Target, a FimD/PapC C-terminal domain-containing protein from Klebsiella: MKISYQARQGYPLLITVTGAAHPLPFGTEVHDASGRTVGYVGQGGQIYARVEQVRGVLTVRAGEQSCRLAYVLSNGQAETLEQLSLRCE

Starting antibody Fv: VH: EVQLVESGGGLVQPGGSLRLSCAASGFTLSSYFIHWVRQAPGKGLEWVGWILELFGTSNYADSVKGRFTISADTSKNTAYLQMNSLRAEDTAVYYCARHASSKSSDSNIYLPRVYWGQGTLVTVSS VL: DIQMTQSPSSLSASVGDRVTITCRASQDISNYLAWYQQKPGKAPKLLIYSASSLESGVPSRFSGSGSGTDFTLTISSLQPEDFATYYCQQLYSEPWTFGQGTKVEIK

Modelled complex:
């Protein structure tokens, strides 16, 4: 029997982060407003995340810095990876 | 406790194929970047590639791109390195590794770091 | 690709010595640098992450410093168990490259 990720909850996102002098560190956890880990920083400082709401705030803490990313999904399709460009604030 | 155990290494002829396994315990492998890193005898370390199974994405070093494939089986909590068209220069100890965040004792700061397996030796020789 | 150059390639030292190993990146990598210790036949062991943060369980005689392009690993008082090869690795951009290593040998 093959295990599939088709039943995973939420909306998959690929986020390009702007407004930082250096890419966020690879492998850093990304948290939602409740503090749950919902994703990770990947190649080039991009974020892979899966969120349950069509709008919200994600937080990335790297060293003594934090990066706040407010998002609003345009399509909200759970099967489709939504690509966003968000400013680190 | 976080552990990674590599297996499947051995002797193989040039042009041959071999599949390595990286069995994970203490964490859900599919939720983390899993890397392969190799070390030729008497040489330094070289990154091979990574997989993030949760998002179906991977990447590879140019030296192995097109010949090596990283995959994972979530039911076995195991990652694999499929190595094809092997060359003498692929001879190395192969490690799998996981990135992880850590907290400092005085703050809620998450910083990336890497946990390593113990390695498995692949020898490509006539 | 970002090239990482370690100095020296090897050194001989006595127990109790202060040992300094340097690592230079070919471009600005901020503090995205890790230091590893490796003993023969063993996997690398993480010592320092984010250039200066000490990994849990690593003795305080190890310290890291630097940012940008120039980084230093210091062992303040060398112990018998510290004879090993040390590597730096940049985690700024792919491919994540390593320095060539610095072998620390008993004098």
């Amino acid at each position: 029997m093959k295990i599939s990720y088709q039943a995973r909850q939420g909306y998959p996102l690929l986020i390009t982060v702007t407004g930082a002098a250096h890419p966020l560190p690879f492998g850093t956890e990304v948290h939602d407003a409740s503090g749950r880990t919902v994703g990770y920083v990947g190649q080039g400082g991009q974020i892979y995340a899966r969120v349950e709401q069509v709008r919200g705030v994600l937080t990335v803490r790297a060293g003594e810095q934090s990066c706040r990313l407010a998002y609003v999904l345009s399509n909200g399709q759970a099967e489709t990876l939504e690509q966003l460009s968000l400013r680190c604030e | 406790e976080v552990q990674l155990v590599e297996s499947g290494g051995g002797l193989v002829q040039p042009g041959g194929s071999l599949r390595l396994s990286c069995a994970a315990s203490g964490f859900t492998l599919s939720s983390y970047f899993i890397h392969w890193v190799r070390q030729a005898p008497g040489k330094g370390l070289e990154w091979v590639g990574w997989i993030l199974e949760l998002f179906g994405t991977s990447n590879y070093a140019d030296s192995v791109k097109g010949r090596f494939t990283i995959s994972a089986d979530t039911s076995k909590n195991t990652a694999y390195l499929q190595m094809n068209s092997l060359r003498a220069e692929d001879t190395a100890v192969y490690y799998c590794a996981r990135h992880a965040s850590s907290k400092s004792s005085d703050s809620n700061i998450y910083l990336p770091r890497v946990y390593w397996g113990q390695g498995t030796l692949v020898t490509v020789s006539s | 690709d970002i090239q990482m150059t370690q100095s020296p390639s090897s050194l001989s030292a006595s127990v109790g010595d202060r040992v300094t190993i340097t690592c230079r990146a070919s471009q600005d990598i901020s503090n995205y640098l890790a230091w590893y210790q490796q003993k023969p036949g063993k996997a690398p062991k993480l010592l320092i992450y984010s250039a200066s943060s000490l990994e849990s369980g690593v003795p305080s005689r190890f310290s890291g410093s630097g940012s940008g392009t120039d980084f230093t690993l210091t062992i303040s008082s060398l112990q018998p168990e510290d004879f090993a090869t040390y590597y730096c690795q940049q985690l700024y951009s792919e491919p994540w490259t390593f320095g060539q290593g610095t072998k620390v040998e008993i004098k």

Binder residues carry H: (heavy) or L: (light), target residues have no prefix, and numbering is sequential along each chain. The site spanned strands and loops, including a largely nonpolar stretch from P23 to G27 and strands bearing Y40 and Y48. H:F33, H:H35, H:W50, H:H99 and L:W96 initially surrounded F26, while CDR-H2 lay against Y48. All structures and outcomes were computed, and none was checked by experiment.

## Mutant 1

H:S30->A changed a residue without steady contacts, and H:S101->G removed a CDR-H3 hydroxyl bonded to the E29 backbone. Predicted engagement with the target intensified, and this became the incumbent. H:G101 made a backbone hydrogen bond with G27, H:F55 reached R50, and H:A30 stayed disengaged. Glycine may have let the main chains approach, though it was not tested alone.

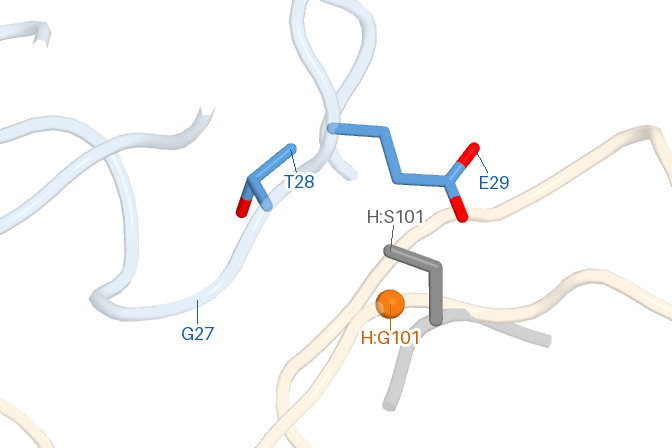
H:S101->G near G27, T28 and E29, with the old side chain gray, the new residue orange and the target blue. Throughout, dashed lines are the polar contacts of just the one model drawn; the text goes by what most predictions agree on, which may be fewer bonds.

## Mutant 2

H:S31->N, H:F55->L, H:G101->S and H:P112->L altered residues touching, respectively, Y40, Y48 to R50, G27, and P25 with F26. In their presence, modelled binding appeared greatly diminished. No reliable pose emerged, so contacts could not identify the cause.

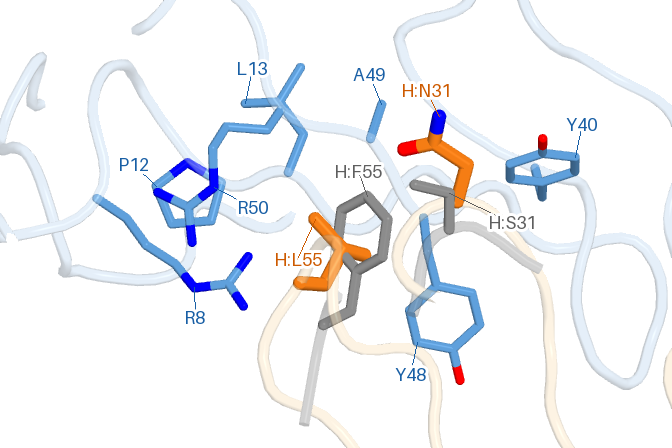
H:F55->L and H:S31->N with Y40, Y48, A49 and R50.

## Mutant 3

H:Y32->G removed a CDR-H1 ring resting on Y40. In CDR-H3, H:I109->D replaced a contact with G63, and H:Y110->L one with H31 and R61. The prediction classed the mutant as strongly affinity-enhancing, and it became the incumbent.

The new residues made glancing contacts at most, but H:H99 gained a hydrogen bond to the F26 backbone and H:L111 met G63. The H:S31 bond to Y40 and L:Y32 packing against P23 were lost. Shedding bulk perhaps let neighboring residues settle better.

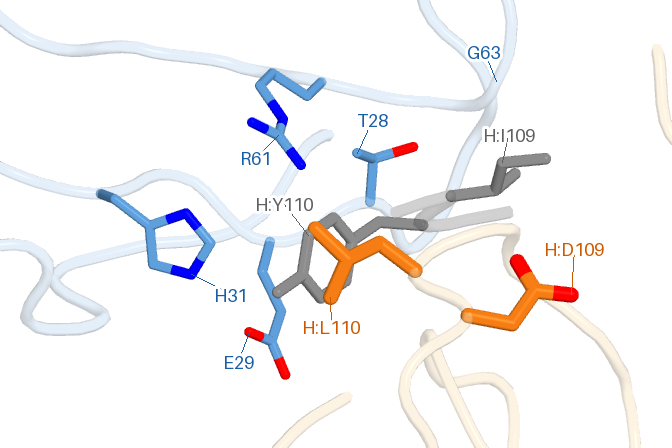
H:Y110->L and H:I109->D with E29, H31, R61 and G63.

## Mutant 4

H:G56->W enlarged a CDR-H2 residue grazing R8, and L:E94->H changed a CDR-L3 residue lying against Q43. Against the target, the pair showed essentially no change in computed affinity and was not kept. H:W56 leaned on R8, L:H94 still met Q43, and H:W50 reached Y48. Lost CDR-H3 packing with F26, A62 and G63 may have offset the gains.

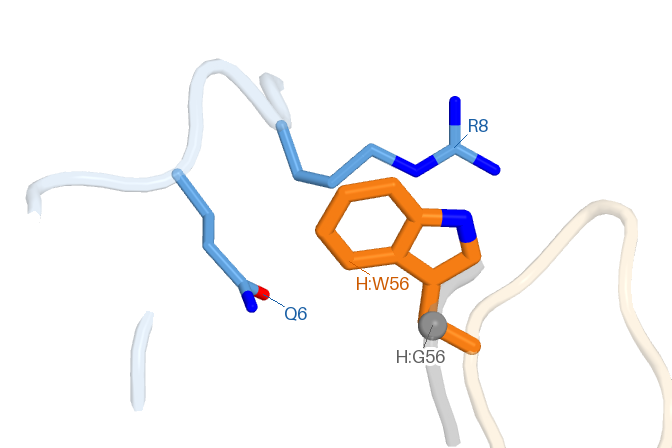
H:G56->W near Q6 and R8, with the old binder overlaid on the new pose.

## Mutant 5

H:L54->F, H:F55->S and H:G101->A changed a residue backbone-bonded to R8, the ring on Y48 and A49, and a glycine by then only brushing G27. This entry was a predicted regression from the incumbent.

In a shifted pose, H:F54 covered V38 to Y40, A49 and R50, H:S55 bonded through its backbone to R50, and H:A101 did so to G27. However, H:W50 left F26 and H:H99 lost its bond there. Moving the ring along the loop apparently did not repay that loosening.

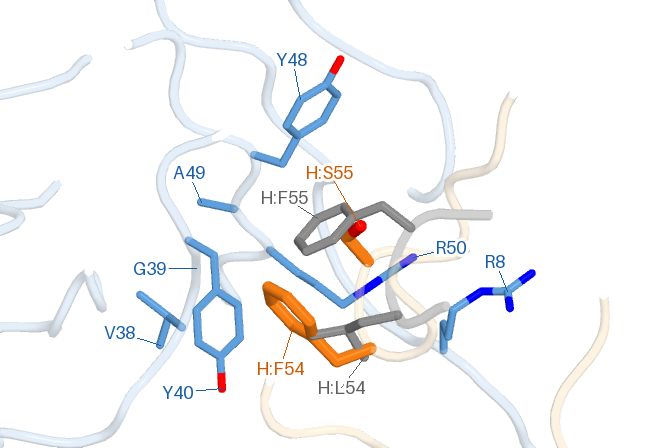
H:L54->F and H:F55->S with R8, V38, Y40, Y48 and R50.

## Mutant 6

H:L52->W and H:L111->Y put aromatics in place of leucines, the first against Y48 and the second against A62 and G63. Binding was predicted to deteriorate sharply. The binder could not be placed with confidence, and one or both rings may have been too large.

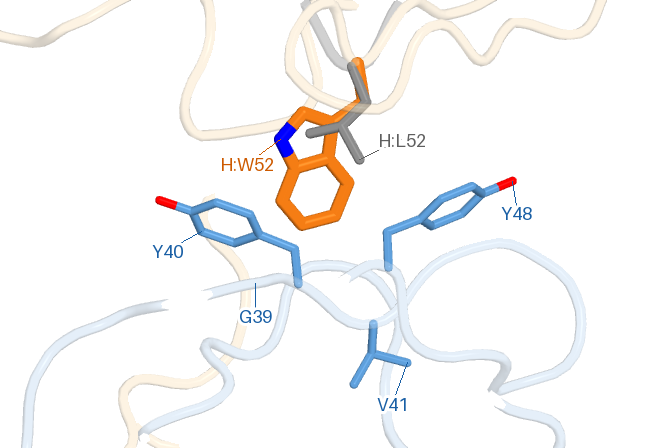
H:L52->W near Y40, V41 and Y48, overlaid on the earlier pose.

## Mutant 7

H:G56->E introduced an acid beside R8, H:T57->W enlarged a contact with Y48, and L:W96->V shrank one with F26. Modelled engagement faded. The pose shifted, with H:W57 on Y48 and L81 and H:E56 still only skimming R8. L:V96 and H:W50 lost hold of F26, and the H:H99 hydrogen bond disappeared. Uncovering F26 plausibly cost more than the new packing returned.

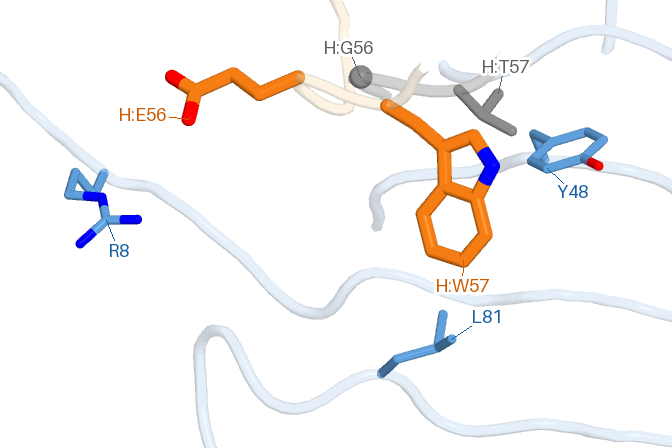
H:T57->W and H:G56->E with R8, Y48 and L81.

## Mutant 8

H:F55->L removed the ring on Y48 and A49, while H:H99->E replaced the histidine that packed against F26 and bonded to its backbone. With both present, predicted binding appeared much weaker, and no dependable pose was found. A carboxylate would be costly to bury beside F26 and could not donate a hydrogen bond, which may have contributed.

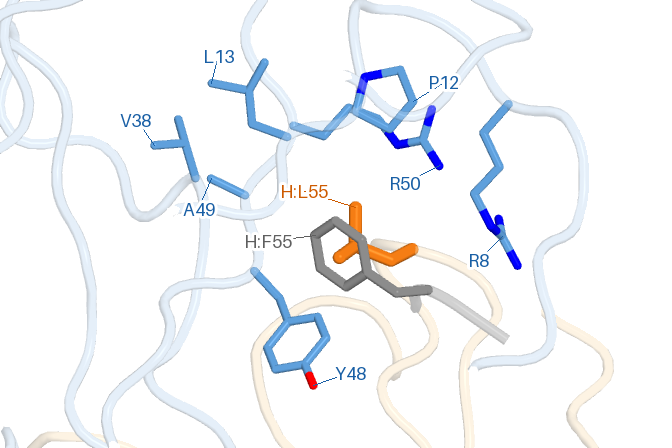
H:F55->L with P12, L13, Y48, A49 and R50.

## Mutant 9

H:H35->E, H:F55->E and H:L110->E placed acids at residues touching, respectively, F26, Y48 with A49, and (faintly) E29, H31 and R61. L:Y32->T removed a ring that lay on P25 and hydrogen-bonded to P23 and Q65. The computed classification was strongly affinity-reducing. The pose was unresolved, but charges facing nonpolar patches were a plausible cause.

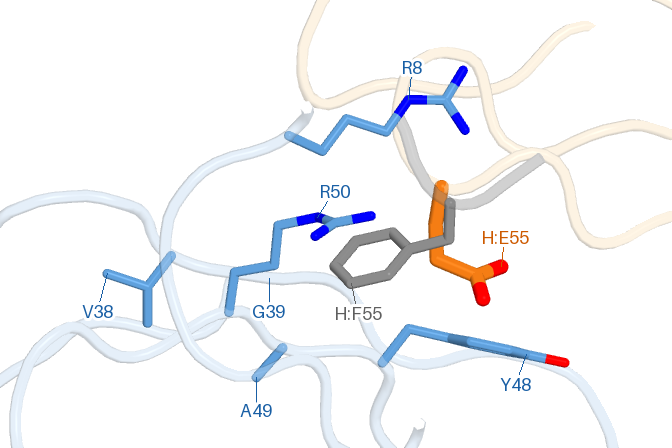
H:F55->E near V38, Y48, A49 and R50, overlaid on the earlier pose.

## Mutant 10

H:F33->W enlarged the CDR-H1 ring spanning F26, G27 and Y40 to G42. H:L54->A and H:F55->L trimmed the residues meeting R8 and Y48 with A49. The variant showed a loss in predicted affinity.

It docked differently, with H:W33 on F26, G42 and Y48, and H:A54 on Y40. H:L55 touched G39, Y40, Y48 and A49 and bonded through its backbone to R50. The larger indole may not have fitted where phenylalanine lay.

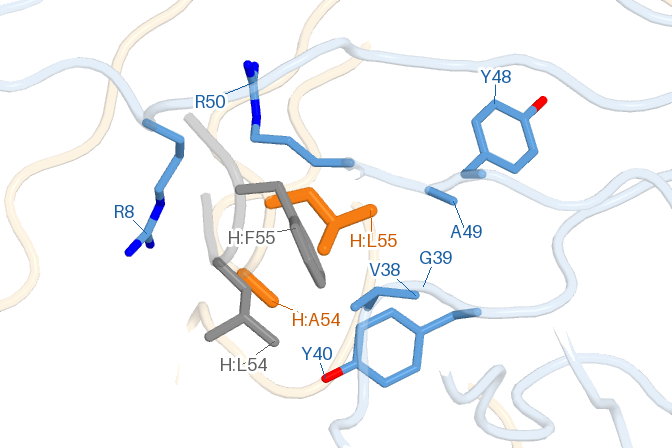
H:F55->L and H:L54->A near R8, Y40 and Y48, with the old binder overlaid on the new pose.

## Mutant 11

H:S31->N, H:F55->L, H:H99->Q and L:E94->A changed residues that respectively grazed Y40, covered Y48 and A49, bonded to F26 and touched Q43. The entry fell behind the incumbent in the prediction.

The pose moved, although H:N31 and L:A94 kept the same partners. H:L55 met P12, Y48 and R50, and H:Q99 touched F26 without the hydrogen bond. That loss, with H:L111 leaving A62 and G63, may have mattered.

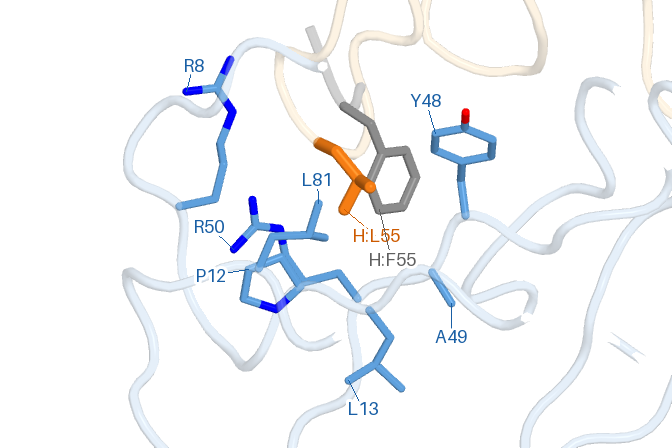
H:F55->L with P12, Y48, R50 and L81.

## Mutant 12

H:S31->Y and H:G32->V added bulk at light contacts with Y40. L:D28->T changed a residue skirting H22, and L:Y32->D replaced the partner of P23, P25 and Q65. Binding was expected to deteriorate severely, and no trustworthy pose resulted. Crowding near Y40 or an acid against the prolines could have been responsible.

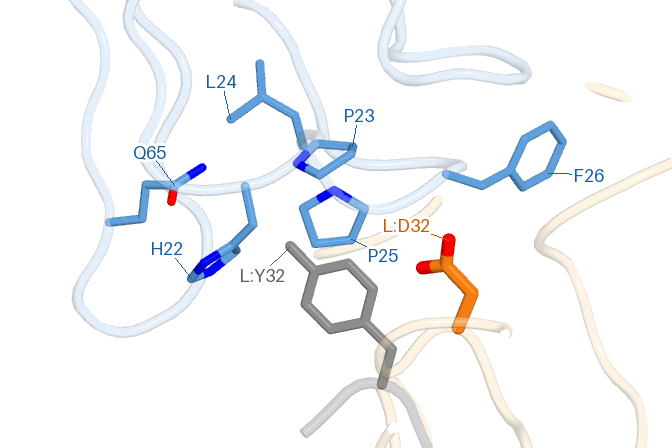
L:Y32->D with P23, P25, F26 and Q65.

## Mutant 13

H:S31->G, H:L52->F and H:L54->V altered residues by Y40, Y48 and R8, respectively, and H:P112->L replaced the proline lying across P25 to G27. Computed engagement fell steeply, leaving no convincing pose. H:P112->L had also been in mutant 2, suggesting that the compact, rigid proline helped shape CDR-H3.

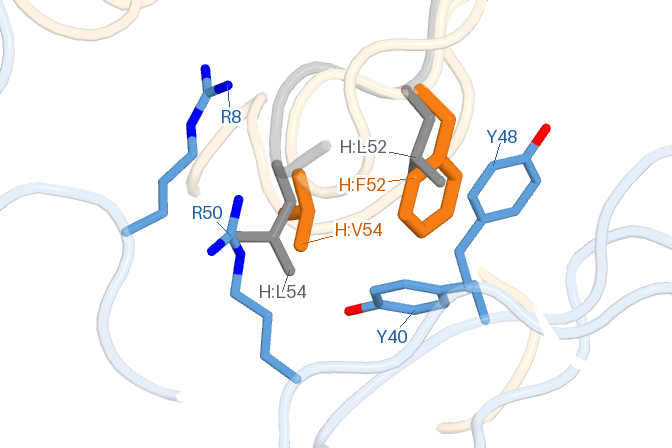
H:L54->V and H:L52->F near R8, Y40, Y48 and R50, overlaid on the earlier pose.

## Mutant 14

H:F33->W, H:H99->N and H:P112->I each changed a residue in contact with F26. In their presence, modelled binding appeared drastically reduced. The placement was too uncertain to read, but reshaping several walls of the pocket around F26 probably spoiled its fit.

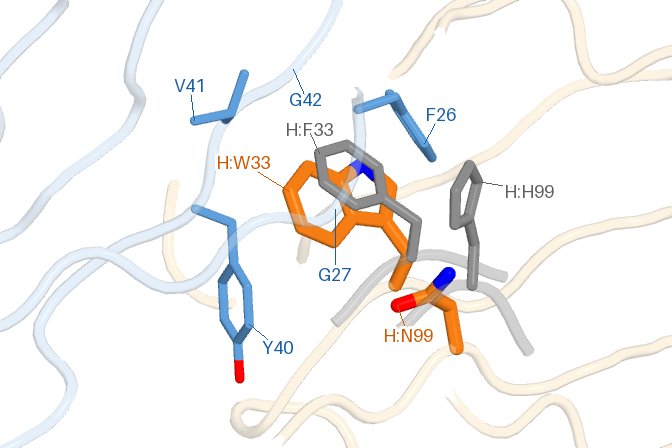
H:F33->W and H:H99->N with F26, G27 and Y40 to G42.

## Mutant 15

H:L110->Q changed a residue brushing E29, H31 and R61, and L:S30->Y one touching H22. L:Y32->F removed the hydroxyl from the tyrosine bonded to P23 and Q65, and L:W96->M replaced a ring against F26. The prediction classed this mutant as affinity-enhancing, and it became the incumbent.

The pose shifted, bringing L:F32 onto P23, G44 and G45, while H:Q110 and L:Y30 had no lasting contacts. L:M96 kept touching F26, perhaps because methionine had the reach that valine had lacked. H:S31 regained its bond to Y40, H:L54 met V38, and H:W50 moved from F26 to Y48, which H:T57 left. The gain may have come from this overall reseating, and no single mutation could be credited.

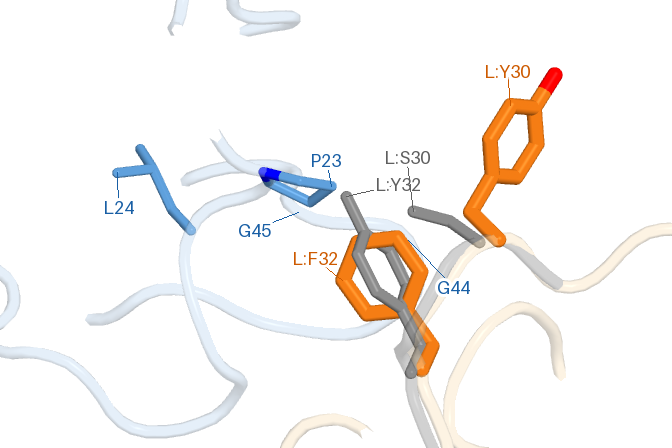
L:Y32->F and L:S30->Y near P23, L24, G44 and G45, with the old binder overlaid on the new pose.

## The resulting design

Mutant 15 was the best overall, with a confidently modelled interface and far better predicted binding than the start. It carried H:S30->A, H:Y32->G, H:S101->G, H:I109->D, H:Y110->Q, L:S30->Y, L:Y32->F and L:W96->M.

Final sequence: VH: EVQLVESGGGLVQPGGSLRLSCAASGFTLASGFIHWVRQAPGKGLEWVGWILELFGTSNYADSVKGRFTISADTSKNTAYLQMNSLRAEDTAVYYCARHAGSKSSDSNDQLPRVYWGQGTLVTVSS VL: DIQMTQSPSSLSASVGDRVTITCRASQDIYNFLAWYQQKPGKAPKLLIYSASSLESGVPSRFSGSGSGTDFTLTISSLQPEDFATYYCQQLYSEPMTFGQGTKVEIK

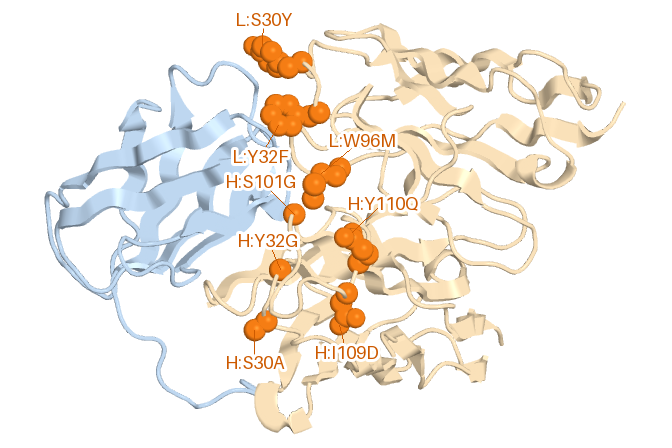
The final complex, with the target pale blue, the binder pale orange and side chains differing from the start as orange spheres.

## What the target wanted

The predictions favored a close, largely nonpolar enclosure of F26 by H:F33, H:H35, H:H99, L:L91 and a long hydrophobic side chain at L:96. A second patch, around Y40 and Y48, took the leucines H:L52 and H:L54 and the aromatics H:W50 and H:F55, while L:F32 covered P23, G44 and G45. Polar contacts framed this packing: H:G101 bonded to G27, H:R113 to F26 and T28, and the CDR-L3 backbone to G44, while H:E53 formed a salt bridge with R8.

Favored designs had glycine at H:32 and H:101 and no ring at H:110. The predictions disfavored mutants with acids facing F26 or Y48, larger side chains at H:33 or H:52, or replacements for H:L54, H:F55, H:H99 or H:P112. Because mutations always came in groups, each of these preferences remained an inference.